User: An aspartate at the end of a helix, with a second aspartate in the loop just beyond, marks this site on a BON domain-containing protein from Alphaproteobacteria. The binder is an antibody Fv.

Target: MDNITSKVGDAISDTTITTKIKAKLAADSIASAYNISVETNQGVVTVSGKAPNQEAVDRTINIVKDTDGVREVKNNLTIQD

Starting design: VH: QVQLQESGPGLVKPSQTLSLSCTVSGGSVTDDRYKWSWIRQYPGKGLEWIGYIRYGISTEYNPSLKSRITISQHTSENQFSLKLNSVTVADTAVYYCARTPSWGRGVNAFDIWGQGTMVTVSS VL: QSVLTQPPSASGSPGQSVTISCTGTSSGDLDEQQVSWYQHHPGKAPKLIISENSKRPSGVPDRFSGSKSGNTASLTVSGLQAEDEAEYYCSSTDILDRWVFGGGTKLTVL

Backbone model:
């Protein structure tokens, strides 16, 4: 990150974004019910896992979307049969 | 230019429900690029975040107040509201509405505030 | 929930510089979080003056500057003017993106 970006403002790191997402998912009664893989690259978050139903998918995506620093969400969740 | 304006009663009796509205001008409460928050300031003391609503995405509350709070949107009036149940004298404060941009990296601050409305809880 | 500690008051003469600190004490550590600062004149809406530790929103004079080092954020007001007399609040989020505020600093311009 160049000094111009730091003088304008500090971006939240990808590591911090991932940590916040994992903490928020663990605290949520719906999203905590299944295993979720989270990877963040320059604010773009890829979410993977086998969700029990569409409600769990929607809730998980909204938690990720609502996390400070997230620019884009790539949804790789599948529904477990 | 976006402006926020609080409205509601200035006096509420203990055990009643405090109800406030925030009217948004120059923007829309359905703009899901923003979180729409309530914040309060105790007399002569600091600020406390109450909660926010983000259209179609989330509603989040301060854990210390969560059991008593409802934040809702009223899209036809371009408003969002706060209901705080079972008030006591400790809920006496200036109540502000404010918004936070929720896009891009590193923007998580209240960029626009209302003027505030004083609410006194007294018998 | 984390505690953000600010001095309750600060003062300076016109033309001087004043620095106001904001320190996290434990689980609210500022190391990985962004800090914002608000100016509040009595009877007016609070105004955002610094976001993302050091970014000035449009319309905020460059004599206001912010920085963060480890667990301490600082707001510096240089070239003090009478209009800078106000209450100043820092704010950050916890790991669950819930906002916390410092107790505020009353800045007096002598």
């Amino acid at each position: 990150m160049d000094n111009i970006t730091s003088k304008v403002g500090d971006a939240i790191s990808d590591t911090t974004i991932t940590t916040k997402i994992k903490a928020k998912l663990a605290a949520d009664s719906i999203a905590s019910a299944y295993n979720i893989s989270v990877e963040t690259n320059q604010g773009v978050v890829t979410v993977s896992g086998k969700a029990p139903n569409q409600e769990a998918v929607d809730r998980t995506i909204n938690i990720v979307k609502d996390t400070d620093g997230v620019r884009e969400v790539k949804n790789n969740l599948t529904i477990q049969d | 230019q976006v402006q926020l304006q609080e409205s509601g009663p200035g006096l509420v009796k203990p055990s009643q429900t405090l109800s406030l509205s925030c009217t948004v001008s120059g923007g829309s409460v359905t703009d899901d690029r923003y979180k729409w928050s309530w914040i309060r300031q105790y007399p002569g003391k600091g600020l406390e975040w109450i909660g926010y609503i983000r259209y179609g995405i989330s509603t989040e509350y301060n854990p210390s107040l969560k059991s008593r709070i409802t934040i809702s949107q009223h899209t036809s009036e371009n408003q969002f509201s706060l209901k705080l149940n079972s008030v006591t004298v400790a809920d006496t404060a200036v109540y502000y509405c404010a918004r936070t941009p929720s896009w891009g990296r590193g923007v998580n601050a209240f960029d626009i505030w209302g003027q505030g409305t004083m609410v006194t809880v007294s018998s | 929930q984390s505690v953000l500690t600010q001095p309750p008051s600060a003062s300076g003469s016109p033309g001087q510089s004043v620095t106001i600190s904001c320190t996290g004490t434990s689980s609210g550590d500022l190391d990985e979080q962004q800090v914002s600062w608000y100016q509040h004149h009595p009877g007016k809406a609070p105004k955002l003056i610094i976001s993302e530790n050091s970014k000035r929103p449009s319309g905020v004079p460059d004599r206001f500057s912010g920085s963060k080092s480890g667990n301490t954020a600082s707001l510096t007001v240089s070239g003090l003017q009478a209009e800078d007399e106000a209450e100043y609040y820092c704010s950050s989020t916890d790991i669950l993106d819930r906002w916390v505020f410092g107790g505020g600093t009353k800045l007096t311009v002598l």

How does it sit?

Reply: The heavy chain surrounds that aspartate, target D66, while the light chain meets target K20, A23, K24 and the loop around D10. All structures here are computed, and calculation rather than measurement decides whether an edit strengthens, weakens or preserves binding. Numbering is sequential along each chain; residues not marked heavy or light are the target's.

User: What does heavy G104N + light L96I do?

Reply: Heavy G104 grazes V70 and R71, and light L96 rests on A23 and K24. The pair is predicted to be harmful, so the starting design stays. The isoleucine keeps those contacts, while the asparagine finds no partner and heavy K35 loses its hydrogen bond to D66. The loop may need glycine's flexibility.

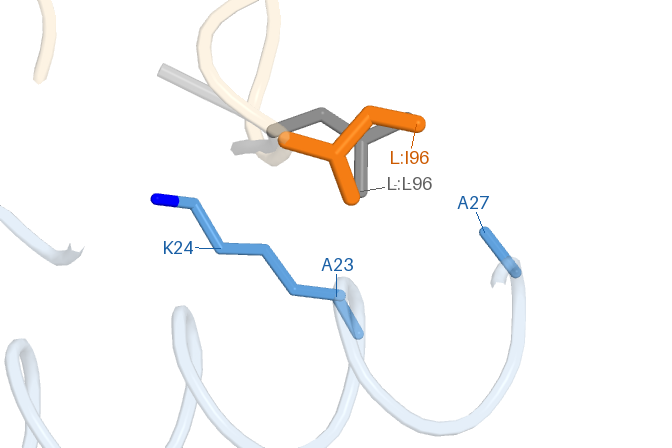
Light L96I beside A23, K24 and A27, with the old side chain gray, the new orange and target residues blue. In every panel, a dashed line is a polar contact in that particular model; the text follows the consensus of the predictions, so the two can differ.

User: And heavy R54H + G56E + S102T + light W99Y?

Reply: Heavy R54 forms a salt bridge with D66 and bonds to K65's backbone, heavy G56 brushes N62, and the others have no steady contact. This set is expected to enhance affinity and becomes the best design so far. In a shifted pose, the histidine hydrogen-bonds to D66, the glutamate's backbone to N62, and the threonine and tyrosine to D68, which also pairs with heavy K35. Better engagement of D68 may explain the shared gain.

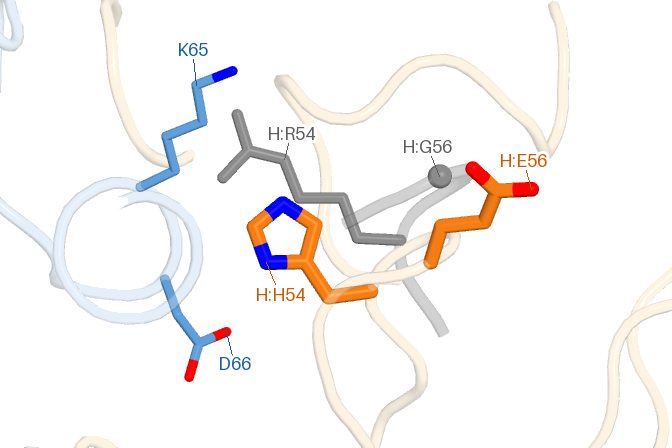
Heavy R54H and G56E with K65 and D66.

User: What about heavy S58Y + G106A + light S54Q + D97S?

Reply: Heavy S58 hydrogen-bonds to D66 and heavy G106 skims G69; light S54 bonds to V8's backbone, and light D97 pairs with K20 and K24. The edits are predicted to be tolerated, without gain, and are not kept. The tyrosine lies against R59, I63 and D66, perhaps offsetting the lost salt bridges, as the new serine only hydrogen-bonds to K24.

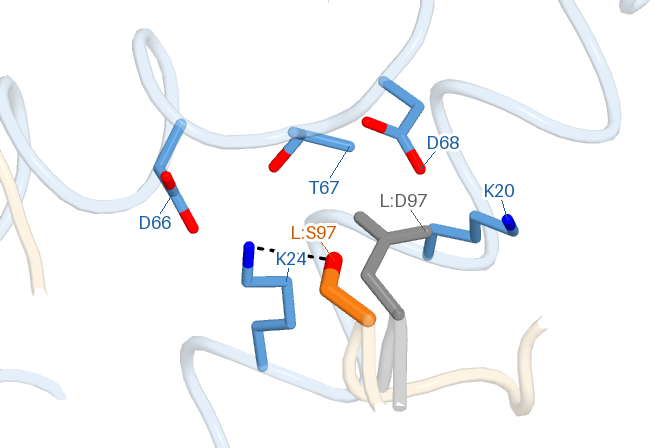
Light D97S among K20, K24, D66, T67 and D68.

User: How does heavy E60N + light D97E fare?

Reply: Heavy E60 has no steady contact in this pose, while light D97 bridges the lysines, close to D68. The calculation favors the pair, which is carried forward. The asparagine stays clear of the target. The glutamate keeps the salt bridges and adds packing on K20 and T67, so extra reach plausibly helps despite the nearby acids.

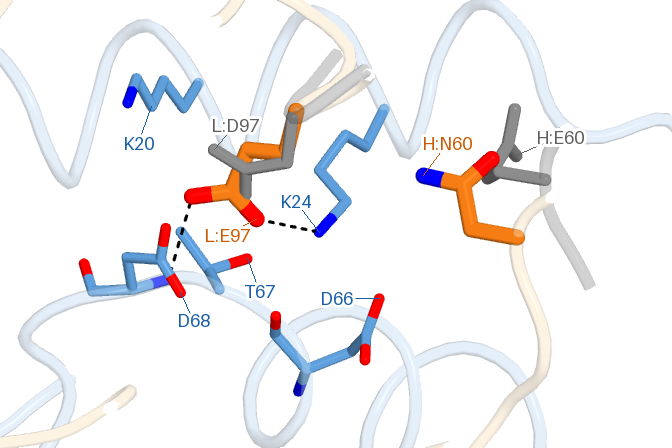
Light D97E and heavy E60N with K20, K24 and D66 through D68.

User: What happens with heavy K35Y + R105M + N108Y + light N53K?

Reply: Heavy K35 binds D66's backbone and D68's charge, heavy R105 touches G9 and A11, heavy N108 grazes D68, and light N53 bonds to D10. The set is predicted to be very damaging and is dropped. No reliable pose emerges, so blaming the lysine's lost charge is only a guess.

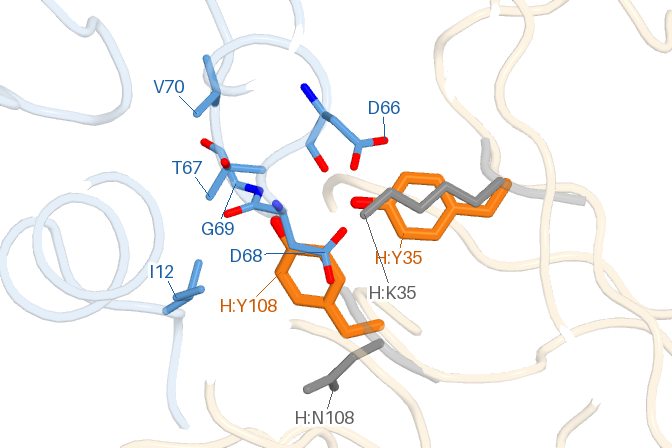
Heavy K35Y and N108Y, overlaid on the earlier pose, near I12 and D66 through V70.

User: And heavy S58D + light Y99W?

Reply: Heavy S58 leans on D66, and light Y99 now only brushes D68. The pair is predicted to be harmless but no better, so nothing changes. The tryptophan makes no steady contact. The aspartate pairs with R59 but sits near D66, so attraction and repulsion may cancel.

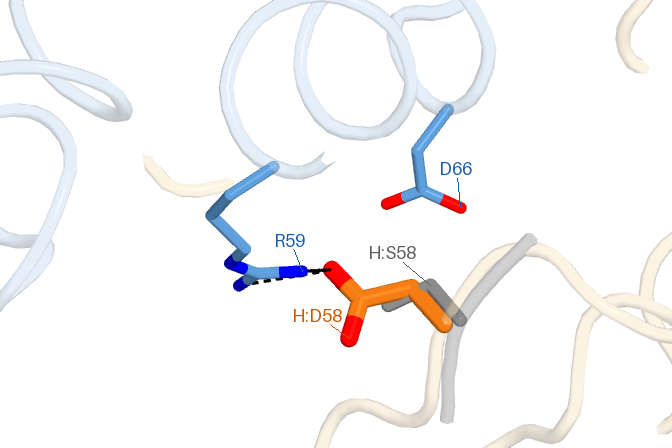
Heavy S58D with R59 and D66.

User: What of heavy K35D + W103N + N108D + light L96Y?

Reply: Heavy K35 engages D66 and D68, heavy W103 rests on R71, heavy N108 skims D68, and light L96 covers A23, K24 and A27. This combination is strongly disfavored by the calculation and discarded. Its placement is uncertain, though new acids facing the target's aspartates would probably be repelled.

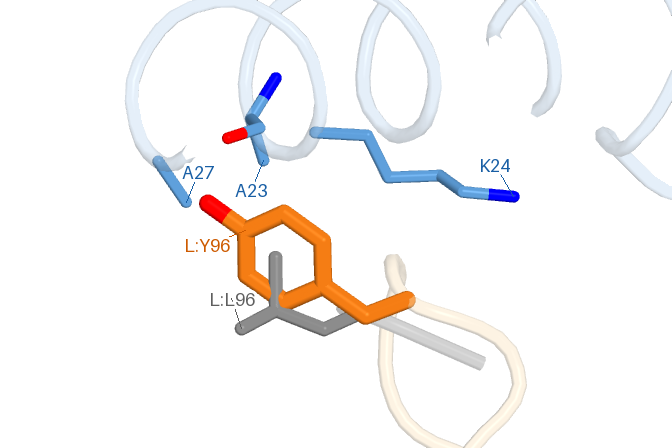
Light L96Y, overlaid on the earlier pose, beside A23, K24 and A27.

User: How about heavy K35N + light E52R + P57Y + D94N?

Reply: Besides heavy K35's hold on the aspartates, light E52 lies along G9 and D10, light D94 grazes K20, and light P57 has no partner. These edits are expected to reduce affinity sharply and are left behind. Again there is no dependable pose. Replacing heavy K35 is the recurring feature, though always alongside other edits.

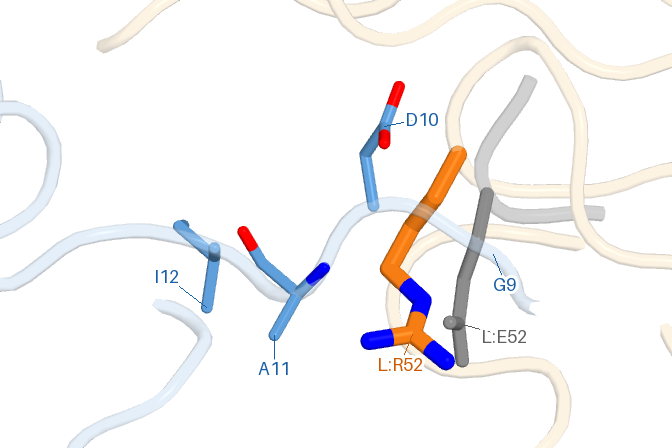
Light E52R, overlaid on the earlier pose, beside G9 through I12.

User: And heavy E56Y + light D94R?

Reply: Heavy E56 only brushes N62, and light D94 only brushes K20. The pair is predicted to be very harmful and is not kept. No pose is trustworthy, and such faint contacts explain little, although arginine near K20 could be repelled.

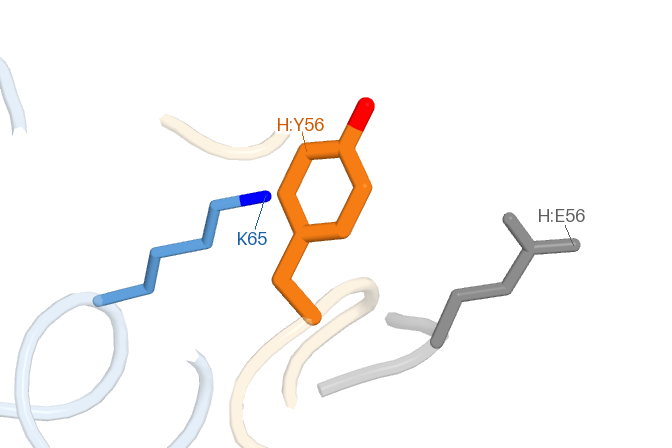
Heavy E56Y, overlaid on the earlier pose, near K65.

User: What does heavy Y52K + R105F do?

Reply: Heavy Y52 hydrogen-bonds to D66 and presses against it; heavy R105 touches G9 and A11. Affinity is expected to stay about level, so the best design so far stands. Neither replacement holds the target, but the pose shifts and heavy K35 and S58 gain polar contacts with D66, which may compensate.

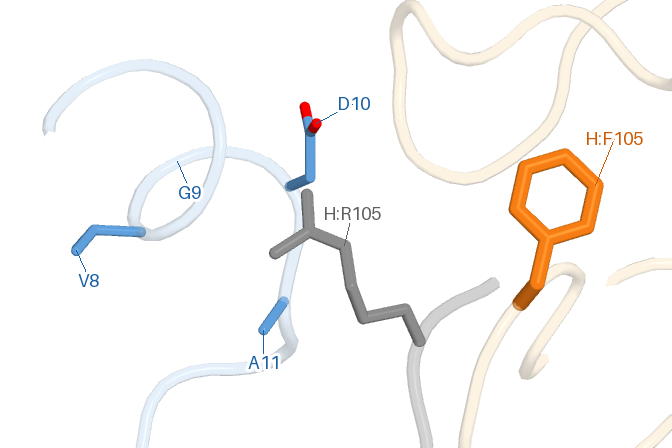
Heavy R105F beside V8 through A11.

User: What about light S54G + I95D?

Reply: Light S54 bonds to V8's backbone, and light I95 sits on T19, K20 and A23. The calculation strongly disfavors the pair, which is dropped. The pose is unresolved, but a charge probably suits this nonpolar packing spot poorly.

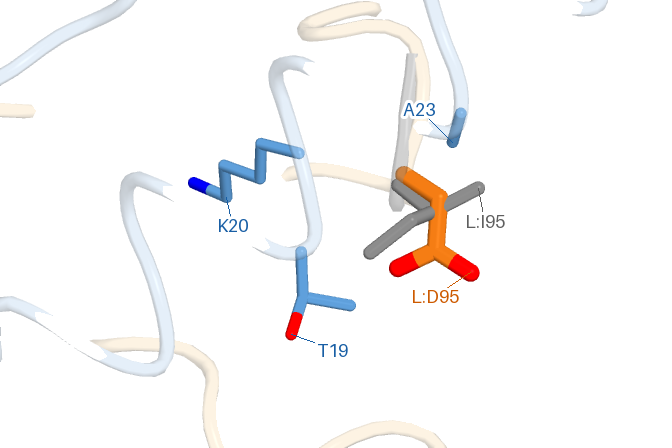
Light I95D, overlaid on the earlier pose, with T19, K20 and A23.

User: And heavy I57H + light S54L?

Reply: Heavy I57 lies across N62, K65 and D66, while light S54 bonds to V8. The edits are predicted to be highly damaging and are not adopted. The leucine trades that bond for packing on G9 and D10, and the histidine loses hold of the helix. Either loss could matter.

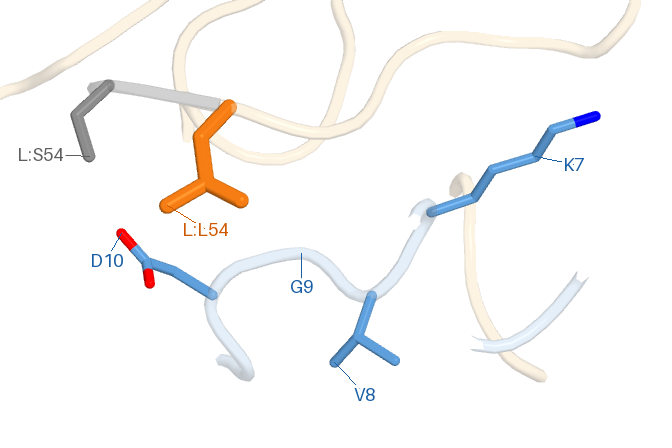
Light S54L beside K7 through D10.

User: How does light N53V + I95L fare?

Reply: Light N53 hydrogen-bonds to D10, and light I95 rests on T19, K20 and A23. The pair is predicted to be advantageous and becomes the best design so far. The valine leaves D10, and the leucine keeps only T19 and A23. Elsewhere, heavy K35 gains a salt bridge to D66, heavy N108 bonds to D68 and heavy W103 reaches G69, so the benefit may be indirect.

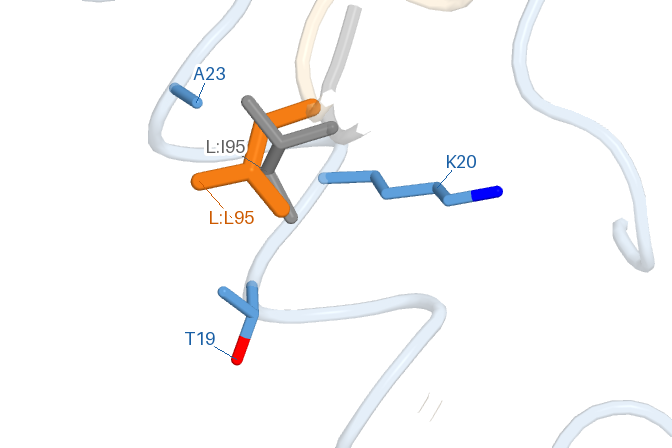
Light I95L with T19, K20 and A23.

User: What happens with light E32Q + L95I?

Reply: Light E32 bonds through its backbone to T16, and light L95 covers T19 and A23. A large drop in affinity is expected, so neither edit stays. The isoleucine regains K20, but the glutamine leaves T16, the pose shifts, and heavy K35 loses its bridge to D68. Since isoleucine served in earlier designs, the glutamine is the likelier cause.

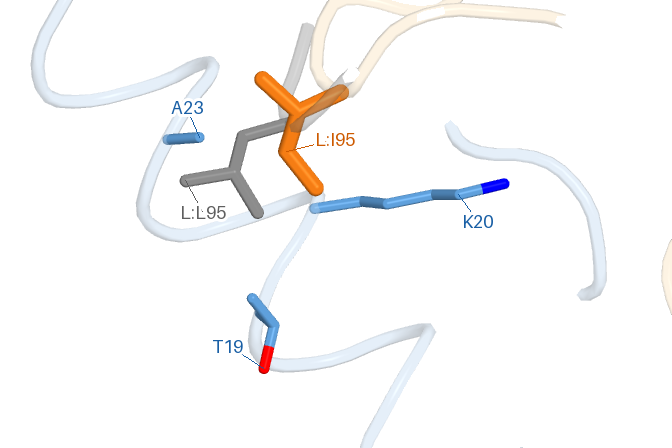
Light L95I with T19, K20 and A23.

User: And heavy W103A + light E32S?

Reply: Heavy W103 spans G69, V70 and R71, and light E32 meets T16. This pair is predicted to be very harmful and is set aside. Both replacements lose contact, and heavy K35 again loses its bridge to D68. Alanine is presumably too small to cover the loop, though the serine may share the blame.

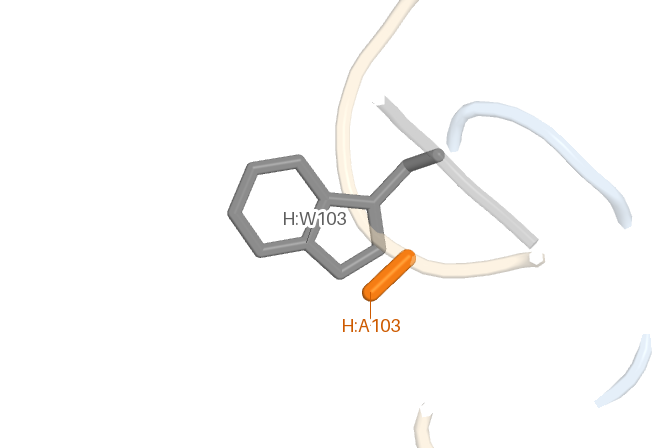
Heavy W103A, with the old binder overlaid on the new pose and no target residue close enough to draw.

User: What of heavy I57A + light Y99V?

Reply: Heavy I57 covers N62, K65 and D66, whereas light Y99 skims D68. The edits are heavily disfavored by the calculation and not kept. Neither smaller residue holds the target, and heavy Y52 leaves D66 as the pose shifts. With the histidine result, this suggests isoleucine's packing steadies the heavy chain.

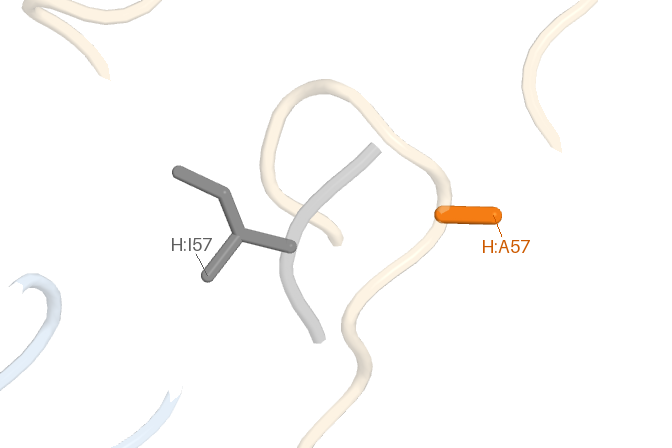
Heavy I57A, with the old binder overlaid on the new pose and no target residue near enough to show.

User: And heavy Y52R + G104N?

Reply: Heavy Y52 bonds to and leans on D66; heavy G104 has no steady contact. The pair is expected to reduce affinity greatly and is dropped. The pose moves, the arginine only grazes D66, and the asparagine finds nothing. Lysine in place of this tyrosine was tolerated, while heavy G104N has been disfavored before, so suspicion leans toward losing the glycine.

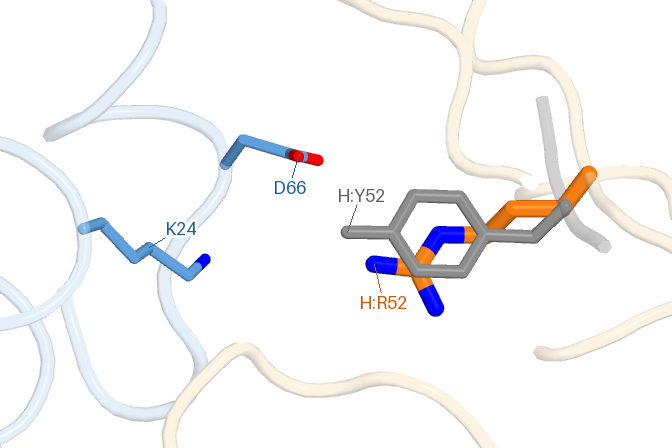
Heavy Y52R with K24 and D66.

User: Which design is best overall?

Reply: The one carrying heavy R54H + G56E + E60N + S102T and light N53V + I95L + D97E + W99Y. It is predicted to bind far better than the start, with a confidently modelled interface.

Final design: VH: QVQLQESGPGLVKPSQTLSLSCTVSGGSVTDDRYKWSWIRQYPGKGLEWIGYIHYEISTNYNPSLKSRITISQHTSENQFSLKLNSVTVADTAVYYCARTPTWGRGVNAFDIWGQGTMVTVSS VL: QSVLTQPPSASGSPGQSVTISCTGTSSGDLDEQQVSWYQHHPGKAPKLIISEVSKRPSGVPDRFSGSKSGNTASLTVSGLQAEDEAEYYCSSTDLLERYVFGGGTKLTVL

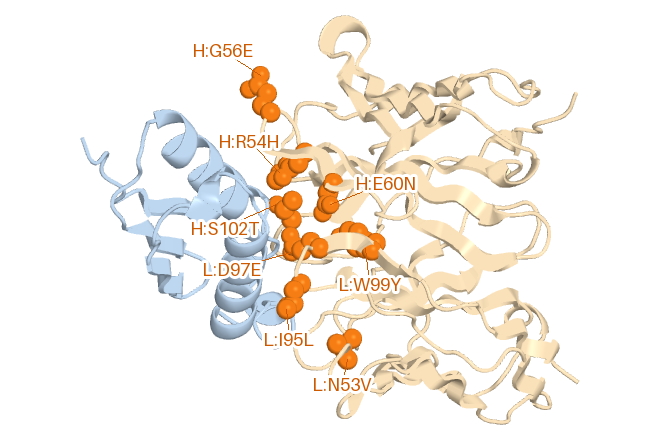
The final complex, target pale blue and binder pale orange, with side chains that differ from the start as orange spheres.

User: So what does this target want?

Reply: The predictions favor lysine at heavy 35 to meet D66 and D68, supported by hydrogen-bonding side chains at heavy 52, 54 and 108, and glutamate at light 97 to pair with K20 and K24. They favor nonpolar packing around these: heavy I57 on the helix bearing D66, heavy W103 over G69 through R71, and leucines at light 95 and 96 around A23.

They disfavor designs that replace heavy K35 or G104 or light E32 or D94, shrink heavy I57 or W103, or put a charge at light 95. Heavy 58 and 105 look more forgiving. Because every trial combines edits, each single-position preference remains an inference.